The target was Fe2+ transport system protein A from Methanosarcinaceae, or possibly one domain of it, and the binder was a nanobody.

Target sequence: MTPPIPLAMVSEGTETKVAGINASRSLADRLKAMGFIEDCPIKVTRDHMGSLIVEISGCKYALGKGMASKILVRPIN

Starting nanobody: QVQLQESGGGLVQPGGSLRLSCAASGTTLSLKNMGWYRQAPGKERELVASIRSDGDTFYAESVEGRFTISRDNVKNTLYLQMNSLKPEDTAMYYCRDYKHNSWGQGTQVTVSS

The predicted pose of the binder on its target:
Amino acid sequence: MTPPIPLAMVSEGTETKVAGINASRSLADRLKAMGFIEDCPIKVTRDHMGSLIVEISGCKYALGKGMASKILVRPIN
Amino acid sequence: QVQLQESGGGLVQPGGSLRLSCAASGTTLSLKNMGWYRQAPGKERELVASIRSDGDTFYAESVEGRFTISRDNVKNTLYLQMNSLKPEDTAMYYCRDYKHNSWGQGTQVTVSS
């Protein structure tokens, strides 16, 4: 079983799904409320300077790279 | 084809230091997101440190302040400098190319009194 990939390491345009959140309970709960829920499709649409633009459930969010490093994903294919 | 080869592991006393190397061929490391992982016997492979193509680095809490990930673009080599080693750092260490989902063969680090 290959370990999941931090979202911060995913190339733009790669279609993935949320595999977990490696963060404190408080931060993980906030991310889940935003839609970062296991098996949900997620894509990095832009990797720009200090943040990543990600799309999940039709919404776009700007995530700091530190936060993105705590969201774990797996490629869908 | 991307090929990764780790080296630099060995036996070291607690408090000691090692520098692991990951030599790459078939890819240019300066353009890639890379990571170091480790696996102790009976445990799952876990992320230790990662580095983005833009140079940003991230570390597991258990190694932050003690380990440093870096790369040498001239030698096309990824490094993990491990200081203040503890027995719980004992593991097989692997480098990973995230784009190609490629792994090296691993290098053993053993920290023993």

The target's site combined a proline-rich stretch from Thr2 to Ser11, helical residues Lys65, Gly66 and Ser69, and a strand-and-loop patch around Asp47 and Met49. At the start, the nanobody's CDR1, CDR2 and CDR3 loops all touched target Met9, while its framework rested against target Pro3. Numbering runs sequentially along each chain and follows no antibody scheme. All structures and outcomes here were computed, so experiments might show something different.

## Variant 1: Phe58Asn

According to the prediction, Phe58Asn in CDR2 made the binder worse at holding the target. The phenylalanine had lain against target Met9, Lys65, Gly66 and Ser69. The variant could not be placed reliably, but a small polar amide was probably a poor substitute for the ring's broad nonpolar surface. The starting design remained the running best.

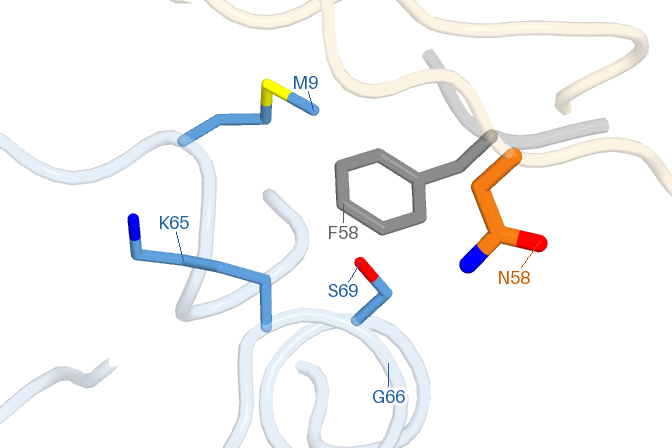
Phe58Asn beside target Met9, Lys65, Gly66 and Ser69, with the old side chain gray, the new one orange and target residues blue. These views use one predicted model apiece and draw its polar contacts as dashes; the discussion ignores those that don't recur across predictions.

## Variant 2: Tyr98Arg

After Tyr98Arg in CDR3, predicted affinity was greatly reduced. The tyrosine had covered target Ile5, Pro6 and Met9, a nonpolar patch well suited to an aromatic ring. No dependable pose emerged for the variant, though a flexible, charged arginine would plausibly be costly to bury there.

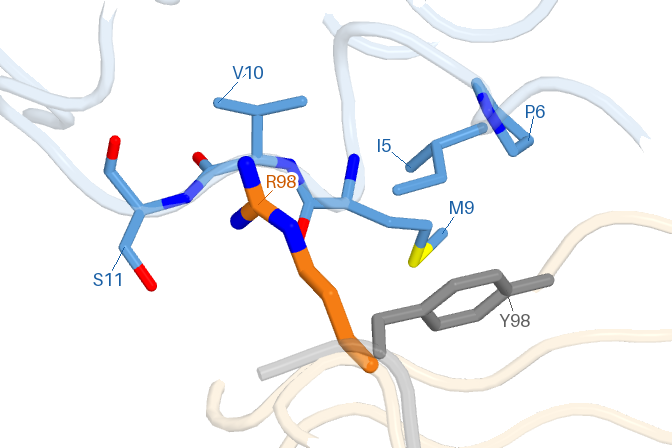
Tyr98Arg laid onto the earlier design's pose, near target Ile5, Pro6 and Met9.

## Variant 3: Thr28Ile/Asp56Trp

The modelled interaction of the Thr28Ile/Asp56Trp variant gained strength over the running best. Position 28, in CDR1, made no consistent target contact before or after. In CDR2, Asp56 had formed a salt bridge with target Lys65, whereas Trp56 spread across Met9, Lys65, Gly66 and Ser69.

Binder Phe58 gave up its hold on that patch except for Ser69. Meanwhile, binder Tyr37 gained a hydrogen bond to the backbone of target Pro4, and binder Arg96 settled against target Ile5. The large indole may have buried enough surface to outweigh the lost salt bridge, although neither mutation was tested alone. Both were carried forward.

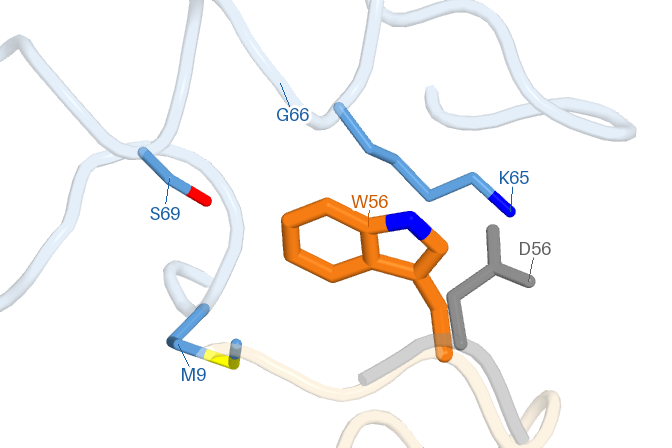
Asp56Trp with target Met9, Lys65, Gly66 and Ser69.

## Variant 4: Lys32Tyr/Tyr98Asn

In the model, Lys32Tyr/Tyr98Asn rendered the binder much less sticky toward the target. Neither residue at CDR1 position 32 engaged the target steadily. Asn98 hydrogen-bonded to the backbone of target Met9 but lacked the tyrosine's packing on Ile5, Pro6 and Met9.

Binder Tyr37 picked up contact with target Ile5 as binder Arg96 lost it, and both lost their hydrogen bonds to the target backbone. The new polar contact apparently could not repay these losses, though a cost from Lys32Tyr could not be excluded.

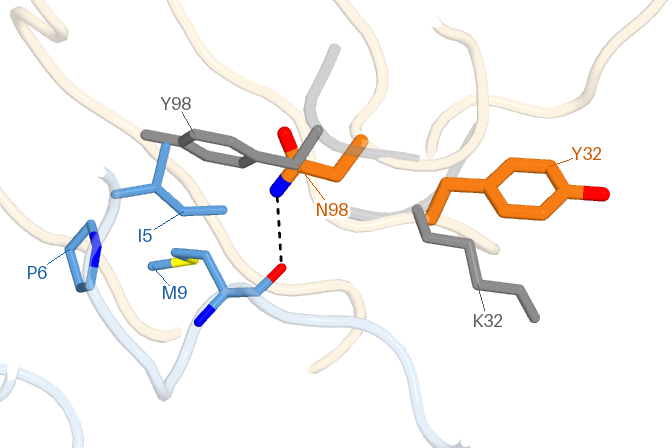
Tyr98Asn and Lys32Tyr with target Ile5, Pro6 and Met9.

## Variant 5: Asn33Ala/Ile51Leu

Asn33Ala/Ile51Leu was predicted to make the binder far worse at holding the target. Asn33, in CDR1, had both touched target Met9 and hydrogen-bonded to its backbone. Alanine kept the touch, but a methyl group cannot make that bond. In CDR2, position 51 only grazed Met9 as either isoleucine or leucine, leaving the missing bond as the most visible change.

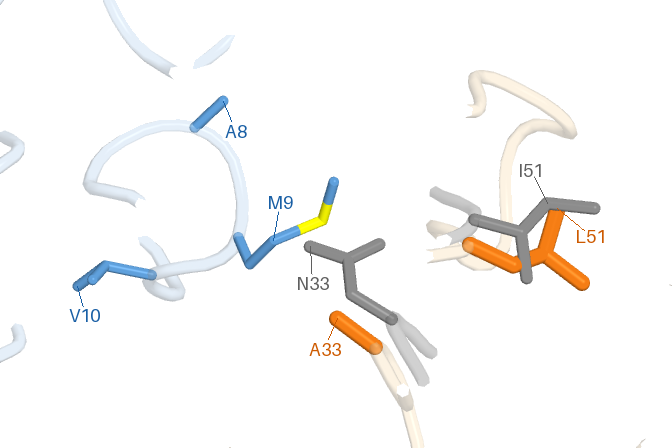
Asn33Ala and Ile51Leu with target Ala8, Met9 and Val10.

## Variant 6: Asn33Ala

With Asn33Ala alone, computed affinity was reduced. The hydrogen bond to target Met9 disappeared again, and binder Arg96 lost contact with target Ile5. This isolated a cost for removing the asparagine. The steeper drop in the previous variant suggested that Ile51Leu had added a penalty, which the contacts did not explain.

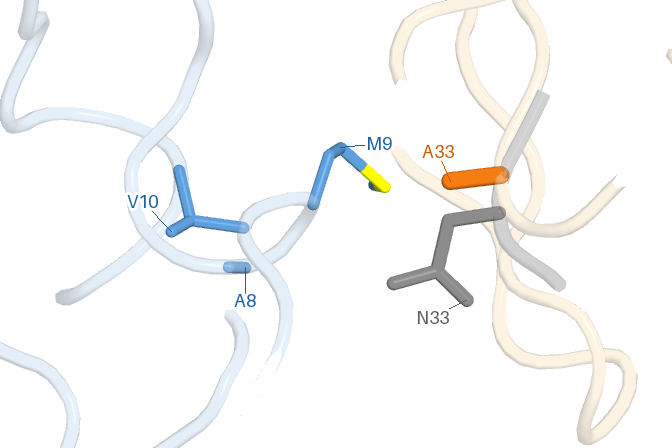
Asn33Ala with target Ala8, Met9 and Val10.

## Variant 7: Tyr98Ile/Lys99Gln

The predicted interaction of the Tyr98Ile/Lys99Gln variant lost a great deal of strength against the running best. In CDR3, Tyr98 had rested on target Ile5, Pro6 and Met9, while Lys99 merely brushed Ser11. The new contacts were too uncertain to read. If the loss came mainly from position 98, as seemed likely, nonpolar character alone could not replace the ring's reach and flat shape.

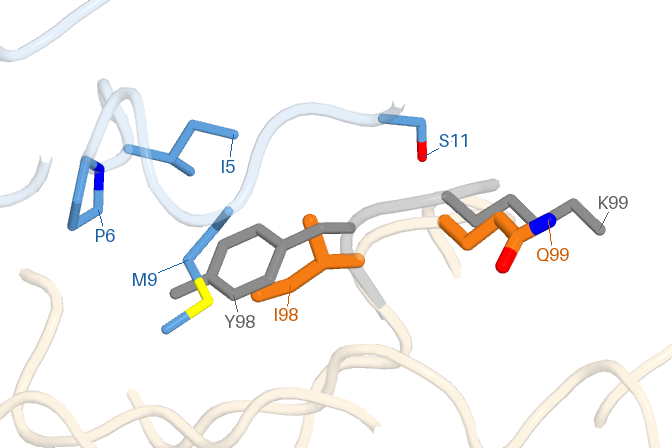
Tyr98Ile and Lys99Gln with target Ile5, Pro6, Met9 and Ser11.

## Variant 8: Arg52Pro/Lys99His

As modelled, Arg52Pro/Lys99His left the binder far less sticky toward the target. Arg52, in CDR2, had done several jobs on the target: a salt bridge with Asp47, a hydrogen bond to the Ala8 backbone, and packing against Met9 and Lys65. Proline offers neither charge nor a hydrogen-bond donor, and it constrains the loop. It was a likelier culprit than the peripheral Lys99His, but the mutations came together and gave no trustworthy pose.

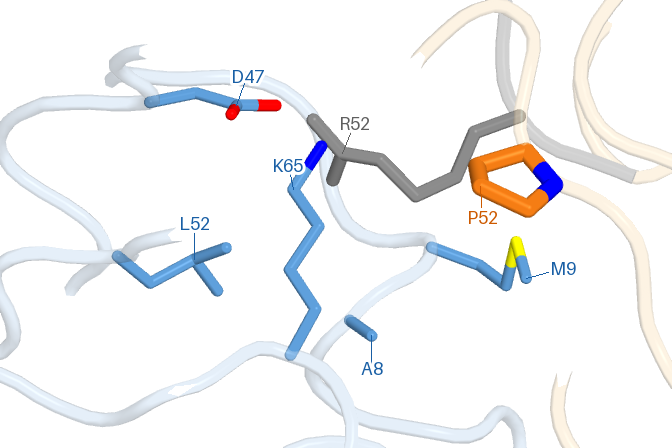
Arg52Pro with target Ala8, Met9, Asp47 and Lys65.

## Variant 9: Arg52Leu/Trp56Asn

According to the prediction, Arg52Leu/Trp56Asn made the binder much worse at holding the target. Leucine had no means of reproducing arginine's polar links to target Ala8 and Asp47, and asparagine offered far less surface than tryptophan for covering target Met9 and the helix. Either change could have hurt, and the variant's placement was unresolved.

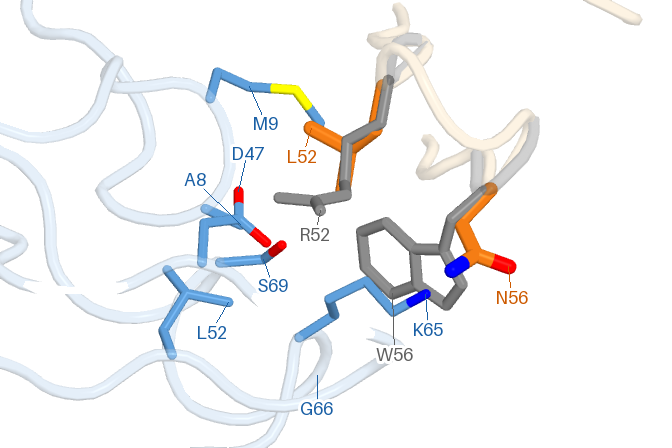
Arg52Leu and Trp56Asn laid onto the earlier design's pose, near target Ala8, Met9, Asp47, Lys65, Gly66 and Ser69.

## Variant 10: Asn33Met

Expected affinity fell sharply after Asn33Met. Methionine is longer than asparagine and lacks the amide that had bonded to the backbone of target Met9. Without a reliable pose, crowding remained only a guess. Together with the alanine result, the loss suggested that this position needed a compact hydrogen-bonding group.

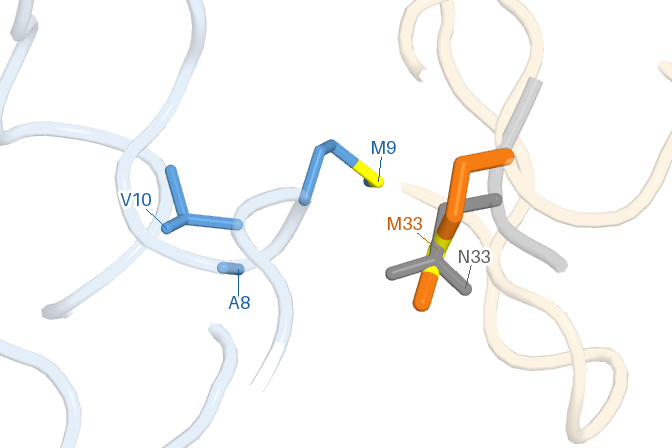
Asn33Met with target Ala8, Met9 and Val10.

## Variant 11: Asp54Glu

The computed interaction of the Asp54Glu variant gained strength over the running best. Both acids at this CDR2 position formed a salt bridge with target Lys65, but with glutamate, binder Arg52 no longer had its positive charge close to that lysine's. The extra methylene may have let the salt bridge form while the like charges stayed farther apart. Asp54Glu joined Thr28Ile/Asp56Trp in the running best.

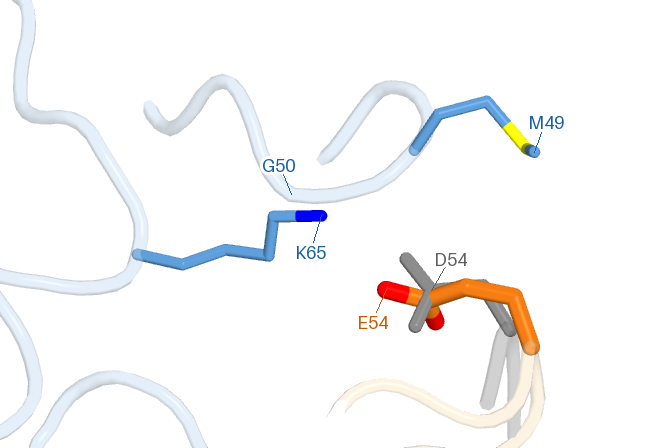
Asp54Glu with target Met49, Gly50 and Lys65.

## Variant 12: Asn33Ala alongside Glu54

On the updated running best, Asn33Ala rendered the binder much less sticky in the prediction. Alanine again touched target Met9 without bonding to its backbone, and the close approach between binder Arg52 and target Lys65 returned. That renewed repulsion might explain why the same mutation cost more here than in variant 6.

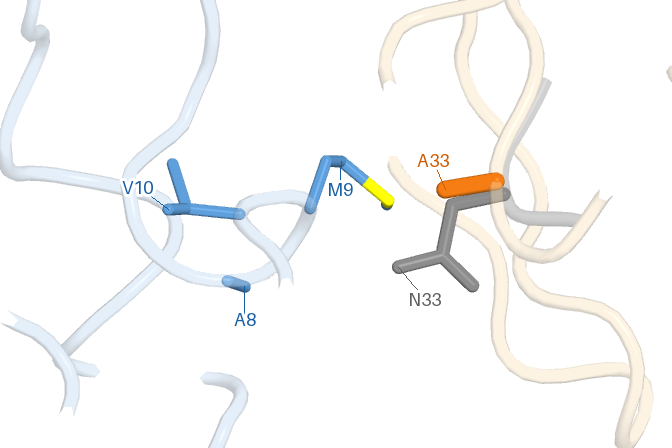
Asn33Ala beside target Ala8, Met9 and Val10.

## Variant 13: Arg52Asp

Arg52Asp was predicted to make the binder far worse at holding the target. Aspartate still touched target Met9 and even formed a salt bridge with Lys65, but the bond to Ala8, the bridge to Asp47 and the packing on Lys65 were gone. Since binder Glu54 already paired with that lysine, another acid probably added little compared with what arginine had supplied.

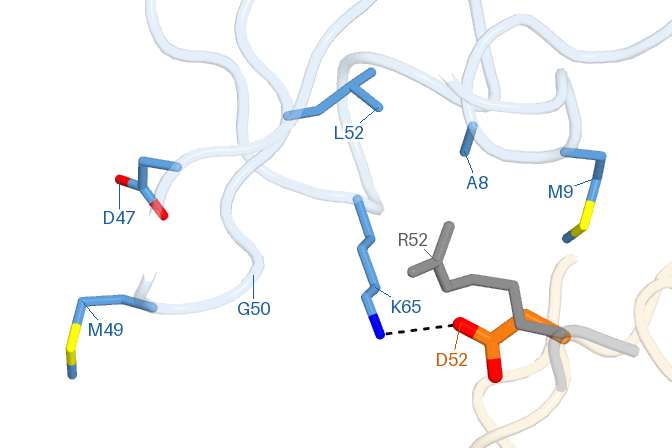
Arg52Asp with target Ala8, Met9, Asp47 and Lys65.

## Variant 14: Arg52Tyr/Tyr98Ala

After Arg52Tyr/Tyr98Ala, modelled affinity was greatly reduced. Tyrosine at position 52 lacked the charge that had paired with target Asp47, and alanine at 98 removed the ring that had covered target Ile5, Pro6 and Met9. No convincing arrangement of the complex was found, and the loss could not be divided between the mutations.

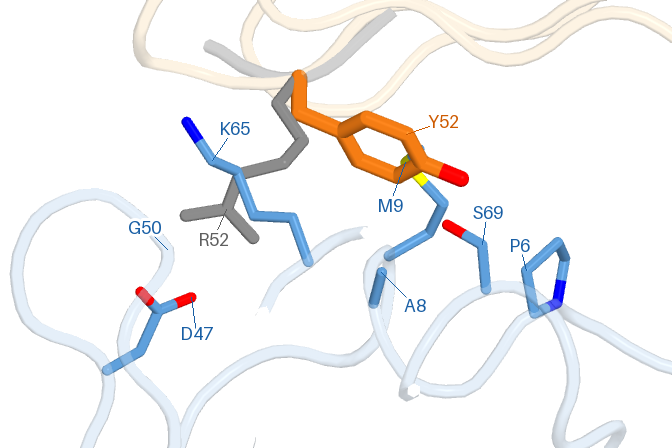
Arg52Tyr laid onto the earlier design's pose, near target Ala8, Met9, Asp47 and Lys65.

## Variant 15: Phe58Met

The predicted interaction of the Phe58Met variant was stronger than that of the running best. Since the arrival of Trp56, binder Phe58 had rested only on target Ser69. Methionine kept that contact and also reached target Pro6 and Met9. Unlike the short, polar asparagine tried on the starting design, it remained nonpolar, and its flexibility probably suited the space beside the tryptophan better than a rigid ring did. The mutation was kept.

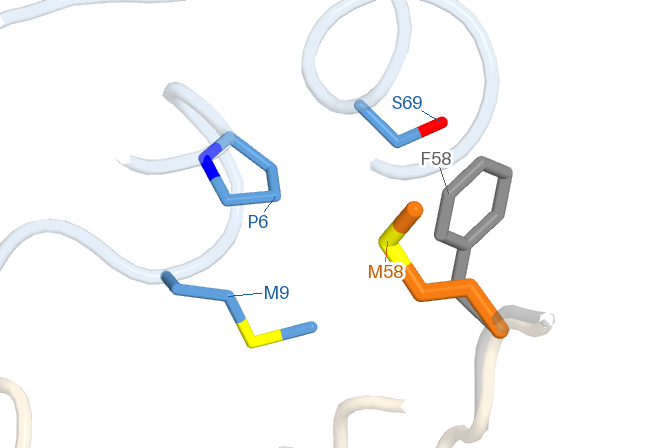
Phe58Met with target Pro6, Met9 and Ser69.

## Variant 16: Arg52Met

In the model, Arg52Met rendered the binder far less sticky toward the target. Methionine resembles arginine's long aliphatic stem but lacks the charged, hydrogen-bonding tip suited to target Asp47 and the Ala8 backbone. Although its pose was uncertain, this single mutation suggested that packing alone was insufficient here.

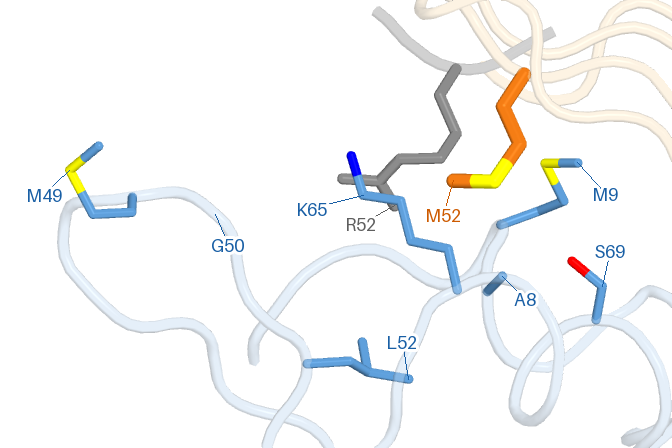
Arg52Met with target Ala8, Met9, Met49 and Lys65.

## The final design and the target's preferences

The overall best was variant 15, carrying Thr28Ile/Asp54Glu/Asp56Trp/Phe58Met. It was predicted to bind far better than the starting design, and its interface was modelled with confidence.

Final nanobody: QVQLQESGGGLVQPGGSLRLSCAASGTILSLKNMGWYRQAPGKERELVASIRSEGWTMYAESVEGRFTISRDNVKNTLYLQMNSLKPEDTAMYYCRDYKHNSWGQGTQVTVSS

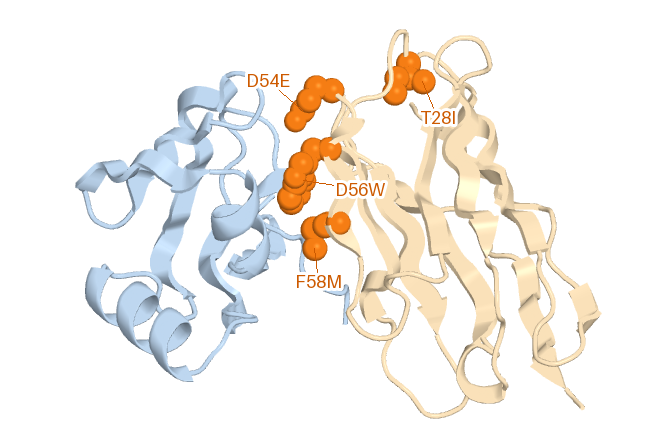
The final complex, with the target pale blue, the binder pale orange and the side chains that differ from the start as orange spheres.

The predictions favored a binder that surrounded target Met9 with nonpolar surface. That meant an aromatic tyrosine at binder position 98 over target Ile5 and Pro6, a flexible methionine at 58, and probably a broad tryptophan at 56 against the helix, though its benefit was never separated from Thr28Ile. Binder Tyr37, Arg45, Leu47, Arg96 and Trp103 lined the target's proline-rich stretch, and binder Ser50 touched Met9, but none of these was varied.

The favored polar groups were specific: asparagine at binder position 33 for the backbone of target Met9, arginine at 52 for target Ala8 and Asp47, and glutamate at 54 for target Lys65. In the final design, that glutamate also lay against target Met49. The predictions argued against removing the amide at 33, replacing the arginine at 52 with a neutral or acidic residue, giving up the ring at 98, or putting a small polar side chain at 58 and perhaps 56.